Researcher: The target is a bacterial BMC domain-containing protein. Its sequence is: MDAIGLIEVIGYVAAIEASDACLKSANVNIVRVDKVGAGIVTLTICGDVGAVKAALEAGEIAASRVGTLRTSHIIPRIHNEVTNALFKTKEPKVCEVSEDKEKNFEIFLSYTS

The starting binder is a nanobody: QVQLVESGGGLVQAGGSLRLSCAASGFTSDDLSWYWYRQAPGKEREWVAAIGSFTGTTRYADSVKGRFTISRDNAKNTVYLQMNSLKPEDTAVYYCNVLARTEGEPSKQYWGQGTQVTVSA

Folding the sequences together gives this model.
């Protein structure tokens, strides 16, 4: 069962702090990092619902420490079997938890450079 | 109507203790993460402590670690900040801040009006 979490922050420092906290606190992957304008950075994470909730909690606290958290969002997902039965969708790419935390951090850094 | 009401501030001598409370009402979500901030005269508001909604994990600013303790009572929808070994530099207006999350919607932040803490030498 996979969920998606979003954390929206202002600035590079807050995005690093939130990303680091998310990855350290639970088995989640950073799926993408979006620079949406006006210094706003959105992190998208995925994993089990419980893992995403724990990661969002940790990321929110980390971003709040620097005072730049804008908002966050959790979108629970239905199991792939239920989604396939209800919507006749191609099997979506399952969120794969990466064991290479350095690679996830490197992807984030490449977004900002 | 959402409200956050801080209480428990006052005047205390250095080395003393105070317990702040923040009572929440009017929230439709039970997924609340709680934060304490403070703002001294002429300074920017600074983060003091947090307690998470899901794991209940607590975090503290370095300046207050070992002296302050955040806790919550979910039955009363209230969070506390126990402040021990108070120093004159802890003098500030203390603010309660809540991050409320509802599945499928963006989170919202709410602020209390603040309560004054004054620590005399």
């Amino acid at each position: 069962m996979d969920a998606i979490g979003l954390i929206e922050v202002i600035g590079y420092v807050a995005a690093i702090e939130a990303s680091d906290a998310c990855l350290k606190s639970a088995n989640v992957n950073i799926v993408r990092v979006d620079k949406v304008g006006a210094g706003i950075v959105t992190l998208t994470i995925c994993g089990d619902v419980g893992a995403v909730k724990a990661a969002l909690e940790a990321g929110e606290i980390a971003a709040s420490r620097v005072g730049t958290l804008r908002t966050s969002h959790i979108i629970p997902r239905i199991h792939n079997e239920v989604t396939n039965a209800l919507f006749k969708t191609k099997e979506p790419k399952v969120c794969e938890v990466s064991e290479d935390k350095e690679k996830n951090f490197e992807i984030f850094l490449s977004y900002t450079s | 109507q959402v409200q956050l009401v801080e209480s428990g501030g006052g005047l205390v001598q250095a080395g003393g203790s105070l317990r702040l409370s923040c009572a929440a009402s009017g929230f439709t979500s039970d997924d609340l993460s709680w934060y304490w901030y403070r703002q001294a005269p002429g300074k920017e508001r600074e983060w003091v402590a947090a307690i998470g909604s899901f794991t209940g994990t607590t975090r503290y600013a370095d300046s207050v670690k070992g002296r302050f303790t955040i806790s919550r009572d979910n039955a009363k929808n209230t969070v506390y900040l126990q402040m021990n070994s108070l120093k004159p530099e802890d003098t500030a207006v203390y603010y309660c801040n809540v991050l409320a999350r509802t599945e499928g919607e963006p989170s919202k932040q709410y602020w209390g009006q603040g309560t004054q803490v004054t620590v005399s030498a």

Where does it sit?

Modeller: Across a helix and a neighbouring strand. CDR1, CDR2 and part of the framework meet the helix, while CDR3 follows the strand. Numbering is sequential along each chain and follows no antibody scheme. All structures and outcomes here are computed, with no experimental confirmation.

Researcher: The first step is Y35W in CDR1, where tyrosine rests against target I61 and S64. Does it weaken or strengthen the association?

Modeller: It greatly weakens the predicted association. No reliable pose emerges, but the larger indole may crowd the helix.

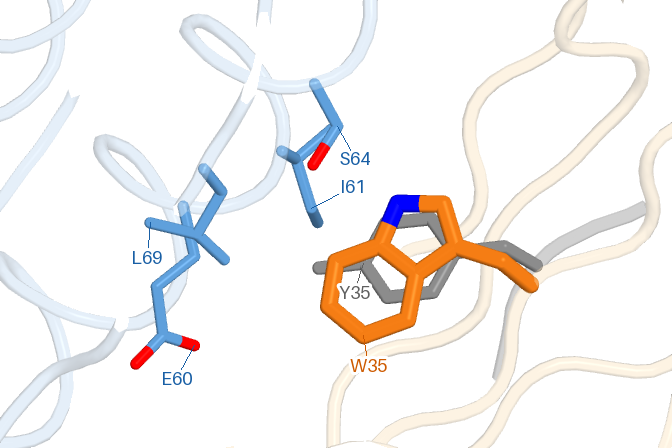
Y35W, with the old side chain in gray, the new one in orange, and target E60, I61, S64 and L69 in blue. Dashes in these pictures mark polar contacts in a single prediction; some don't hold up in repeat predictions, and the text doesn't count them.

Researcher: A50 in CDR2 touches target I61. What's the verdict on A50I?

Modeller: Unfavourable, with far weaker predicted binding and no dependable placement. Isoleucine probably needs more room than there is.

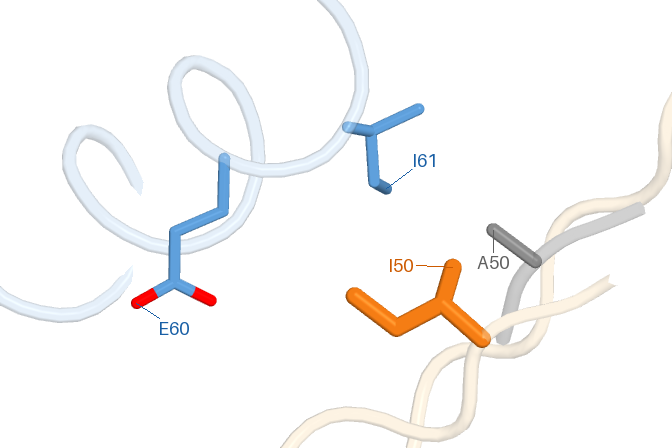
A50I beside target E60 and I61.

Researcher: Could A50L, at that same contact with target I61, give a tighter hold?

Modeller: No, a much looser modelled hold, again with an uncertain pose. Both branching patterns fail, which suggests size is the problem.

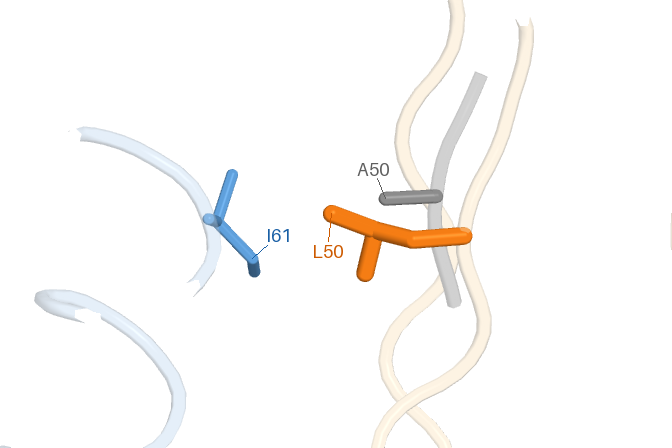
A50L beside target I61.

Researcher: The backbone of CDR3's G104 hydrogen-bonds to target H73 and I74. How does G104A fare against the parent, meaning the best design so far?

Modeller: About equally in the prediction, so it isn't kept. Alanine loses those bonds and only grazes H73. Binder R101 may compensate by gaining a hydrogen bond to target S72 and contact with H73.

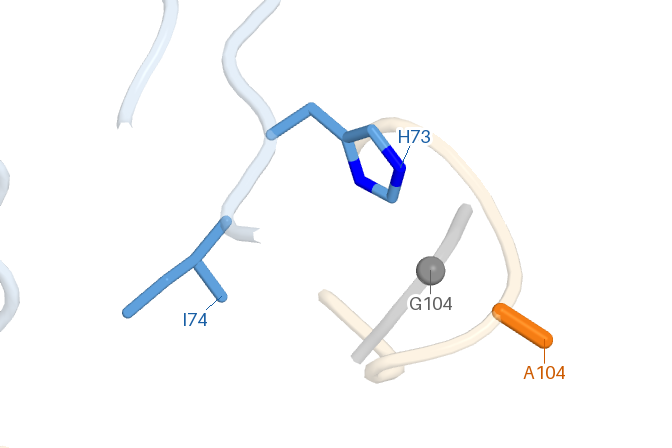
G104A with target H73 and I74.

Researcher: P106 in CDR3 lies against target H73. Does P106T weaken or strengthen the association?

Modeller: Neither, as computed, so proline stays. Threonine leans on target T71, while binder S107 loses its hydrogen bonds to that residue, possibly an even trade.

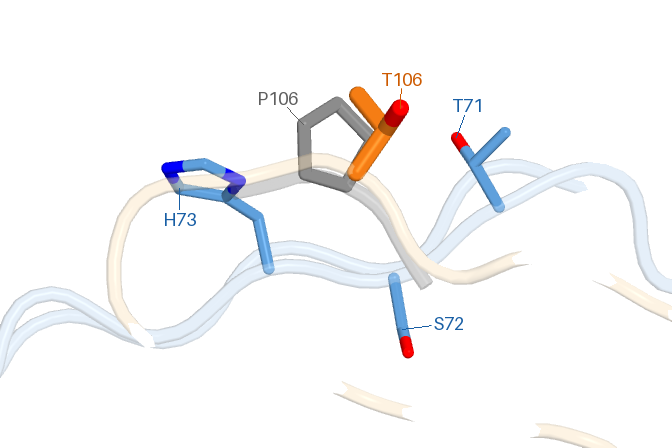
P106T with target T71, S72 and H73.

Researcher: Q109 in CDR3 hydrogen-bonds to the backbone of target L69. What's the verdict on Q109F?

Modeller: Unfavourable, with weaker predicted binding and no trustworthy pose. Phenylalanine's side chain cannot make that bond, which may explain it.

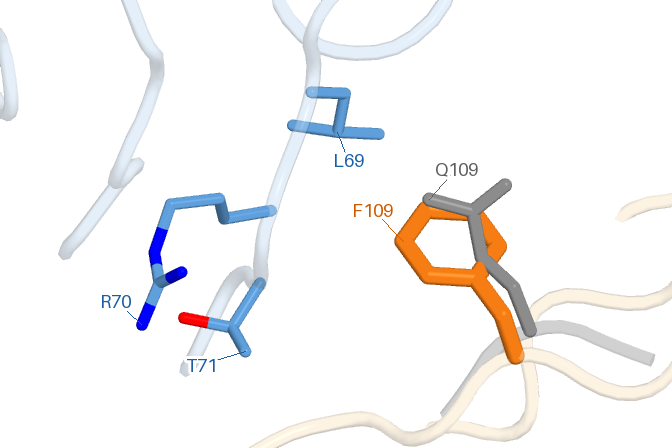
Q109F near target L69, R70 and T71.

Researcher: CDR2's G52 grazes target E57 and I61, and CDR3's S107 hydrogen-bonds to target T71 and S72 through backbone and side chain. Could G52F with S107Y tighten the hold?

Modeller: No, the expected hold is far looser, and the pose is unresolved. Either ring could crowd the interface, but their effects can't be separated.

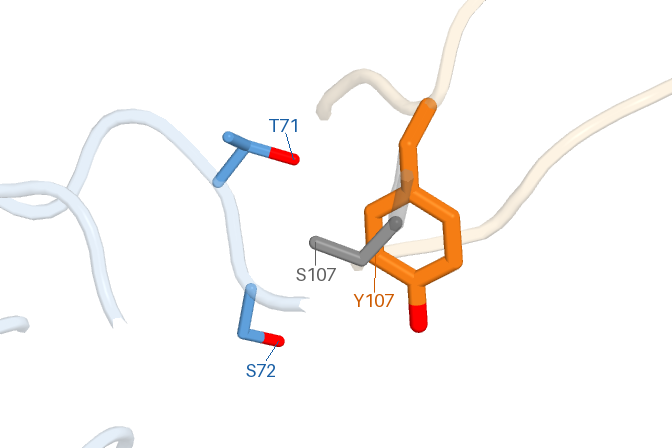
S107Y laid onto the parent's pose, with target T71 and S72.

Researcher: In CDR2, F54 lies against target G50, K53 and A54, and both it and T55 hydrogen-bond to target E57. How does F54I with T55A fare?

Modeller: Far worse in the prediction, with no reliable placement. Losing the ring, the threonine hydroxyl or both could be responsible.

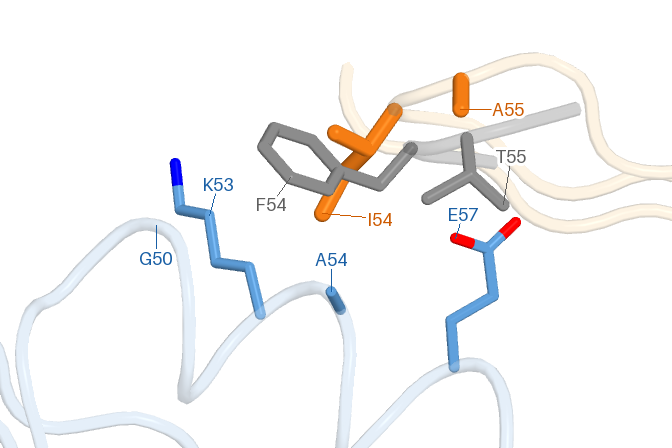
F54I and T55A with target G50, K53, A54 and E57.

Researcher: Does F54Y alone, on that same helical patch, weaken or strengthen the association?

Modeller: It strengthens the predicted association and becomes the parent. Tyrosine keeps contact with target K53 and A54 and the backbone bond to E57, though not the G50 contact. The ring probably preserves the fit, but no new contact explains the gain.

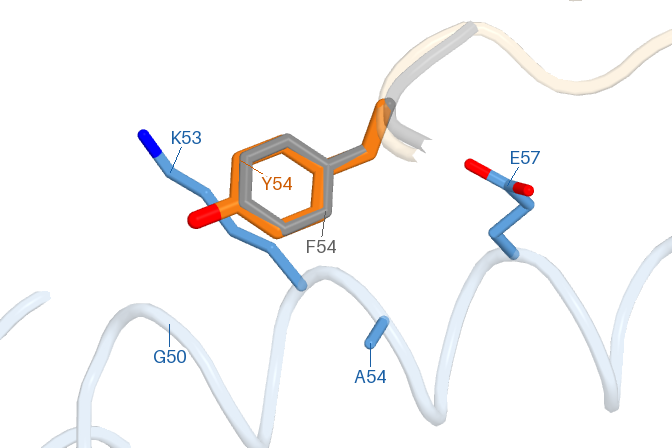
F54Y with target G50, K53, A54 and E57.

Researcher: Binder Y35 touches target I61 and S64, and the backbone of CDR3's E105 bonds to target H73. What's the verdict on Y35W with E105K?

Modeller: Unfavourable, with much weaker computed binding and an uncertain pose. Y35W does similar harm alone, so this says little about E105K.

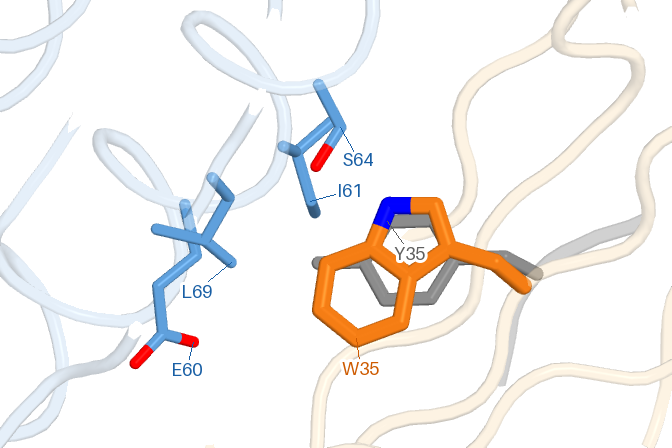
Y35W among target E60, I61, S64 and L69.

Researcher: CDR2's S53 bonds to target E57 through its backbone, and CDR3's E103 touches target P76. Could S53G with E103D give a tighter hold?

Modeller: Yes, a tighter modelled hold, and both mutations carry forward. Each position keeps its contact, and binder T55 now also touches target A54. Glycine might let CDR2 settle closer, but neither mutation can be credited alone.

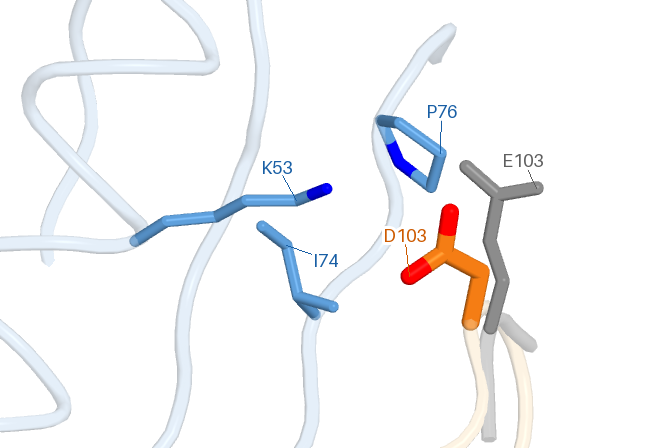
E103D with target K53, I74 and P76.

Researcher: Binder E105 bonds to target H73, and binder S107 to target T71 and S72. How does E105S with S107Y fare?

Modeller: Far worse than the parent, as predicted, with no dependable pose. Suspicion falls on S107Y, since tyrosine could disrupt serine's close bonding to the strand, but it isn't isolated.

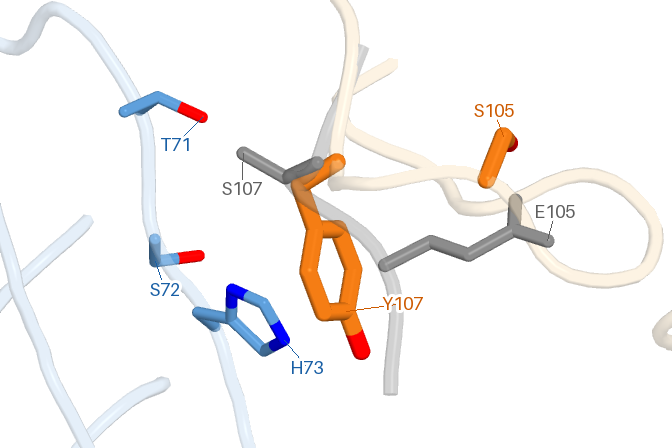
S107Y and E105S laid onto the parent's pose, with target T71, S72 and H73.

Researcher: Binder Y54 rests on target K53 and A54, with a backbone bond to E57. Does Y54D weaken or strengthen the association?

Modeller: It sharply weakens the predicted association, leaving the pose unsettled. Aspartate removes the ring and brings negative charge near target E57, and both could hurt.

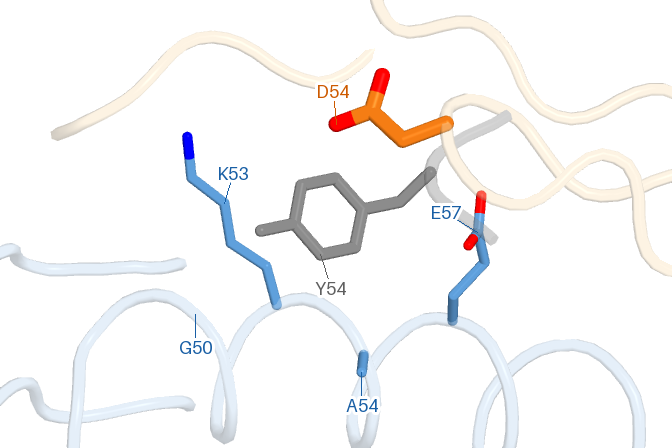
Y54D with target G50, K53, A54 and E57.

Researcher: What's the verdict on Y54D together with D103I, which replaces the binder aspartate touching target P76?

Modeller: Neutral. Predicted binding is about unchanged, so the parent stays. D54 keeps the backbone bond to target E57 despite their like charges. Binder I103 touches target I74 and P76, and binder R101 gains a salt bridge to E57. D103I apparently offsets Y54D, perhaps through added nonpolar contact, so the ring isn't indispensable.

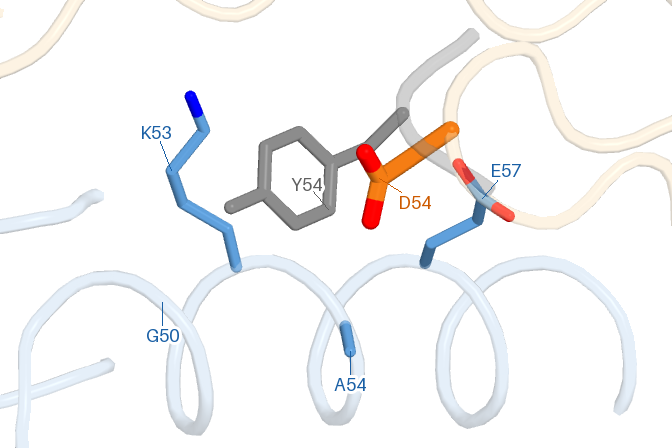
Y54D in the double mutant, with target G50, K53, A54 and E57.

Researcher: CDR3's R101 forms a salt bridge with target E60, and S107 bonds to target T71 and S72. Could R101N with S107Y tighten the hold?

Modeller: No, a far looser expected hold, with no reliable placement. Losing the positive charge may matter, but every variant containing S107Y does badly, so R101N's share is unknown.

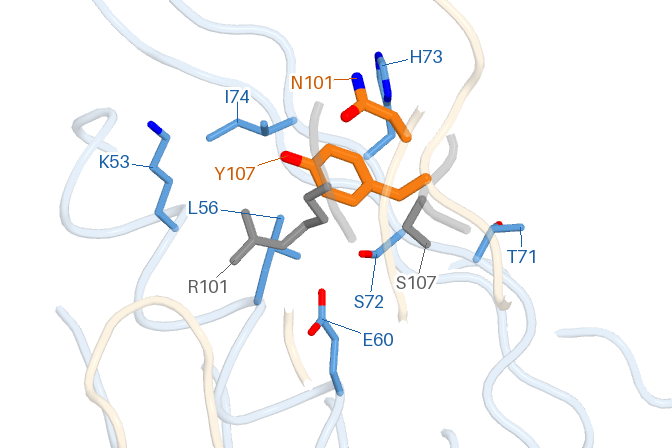
S107Y and R101N with target residues including E60, T71 and S72.

Researcher: How does Y35E fare, replacing the binder ring that lies on target I61 and S64?

Modeller: Worse in the prediction. Glutamate hydrogen-bonds to S64, but the ring's packing disappears and framework W47 loses its own bond to S64. A charged group is probably a poor partner for nonpolar I61.

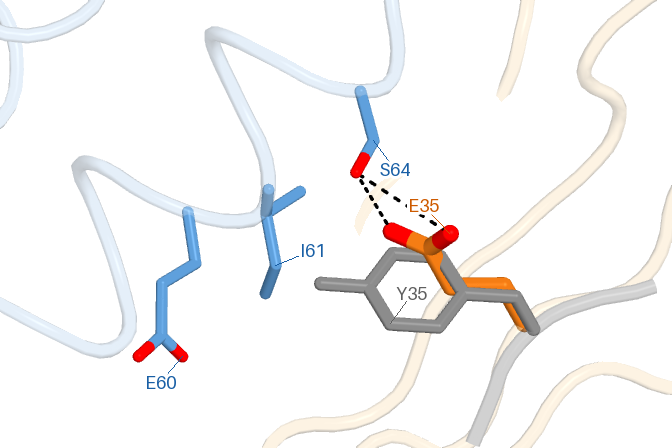
Y35E with target E60, I61 and S64.

Researcher: Binder T55 touches target A54 and E57, bonding to E57 through side chain and backbone. Does T55K weaken or strengthen the association?

Modeller: It greatly weakens the modelled association. Lysine keeps only the A54 contact and the backbone bond, forming no salt bridge. Binder W47 and S107 also lose hydrogen bonds to target S64 and S72, respectively. A short hydroxyl seems to suit E57 better here than a long, positive side chain.

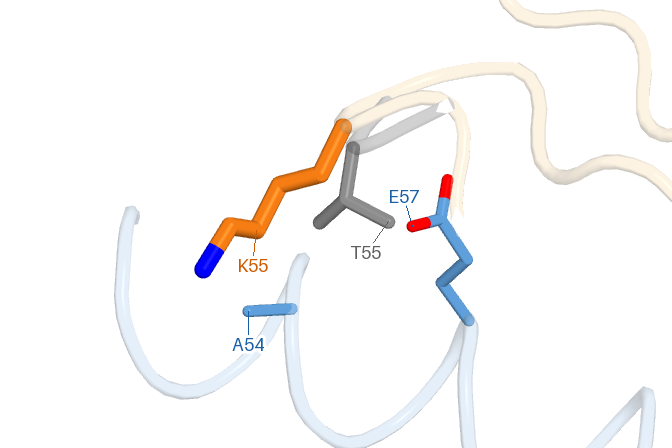
T55K with target A54 and E57.

Researcher: Binder G104 has its backbone bonds to target H73 and I74. What's the verdict on G104H?

Modeller: Favourable: predicted binding improves, and the mutation is kept. Unlike alanine, histidine retains those bonds and also lies against target I75 and P76. That extra surface probably explains the gain.

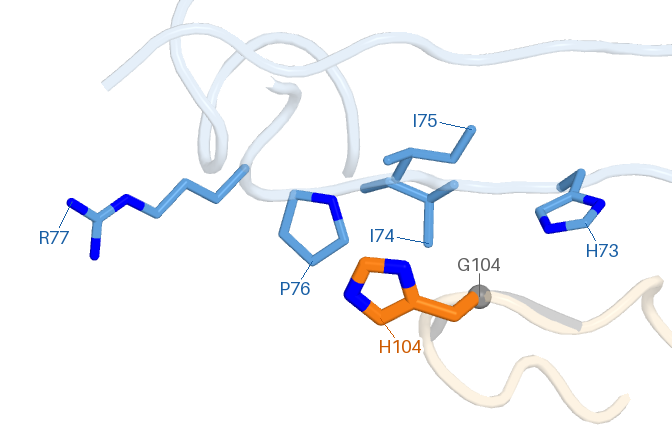
G104H with target H73, I74, I75, P76 and R77.

Researcher: Which design is best overall?

Modeller: The one carrying S53G, F54Y, E103D and G104H. Its predicted binding is far better than the starting design's, with moderate confidence in the interface. Its sequence is: QVQLVESGGGLVQAGGSLRLSCAASGFTSDDLSWYWYRQAPGKEREWVAAIGGYTGTTRYADSVKGRFTISRDNAKNTVYLQMNSLKPEDTAVYYCNVLARTDHEPSKQYWGQGTQVTVSA

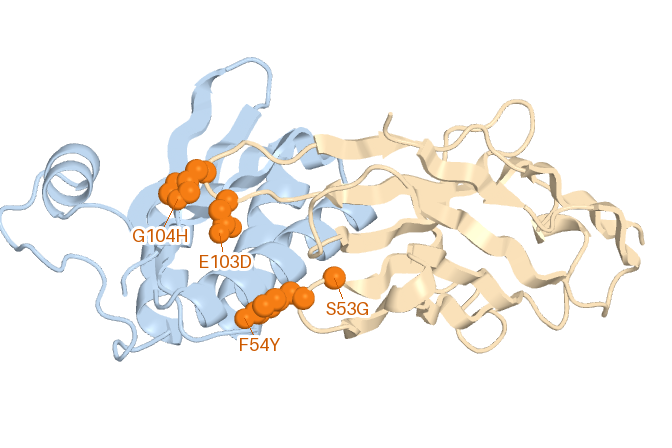
The whole final complex, with the target pale blue, the binder pale orange and the mutated side chains as orange spheres.

Researcher: What does this target want from a binder?

Modeller: On the helix, the predictions favour binder Y35 and a small A50 against target I61, with binder W47 against target S64 and R65. Around target A54 and E57, they favour CDR2 backbone bonds, tyrosine at 54 and threonine at 55.

Along the strand, they favour CDR3 hydrogen bonds: Q109 to target L69, S107 to target T71 and S72, and the backbone of H104 to target H73 and I74, with the histidine also covering I75 and P76. Binder R101 pairs with target E60, though its contribution isn't isolated, and binder G53 and D103 are supported only together.

In the binder, the predictions argue against bulk at 50, tryptophan or glutamate at 35, lysine at 55, phenylalanine at 109 and uncompensated aspartate at 54. Tyrosine at 107 is probably best avoided too, although it appears only alongside other mutations.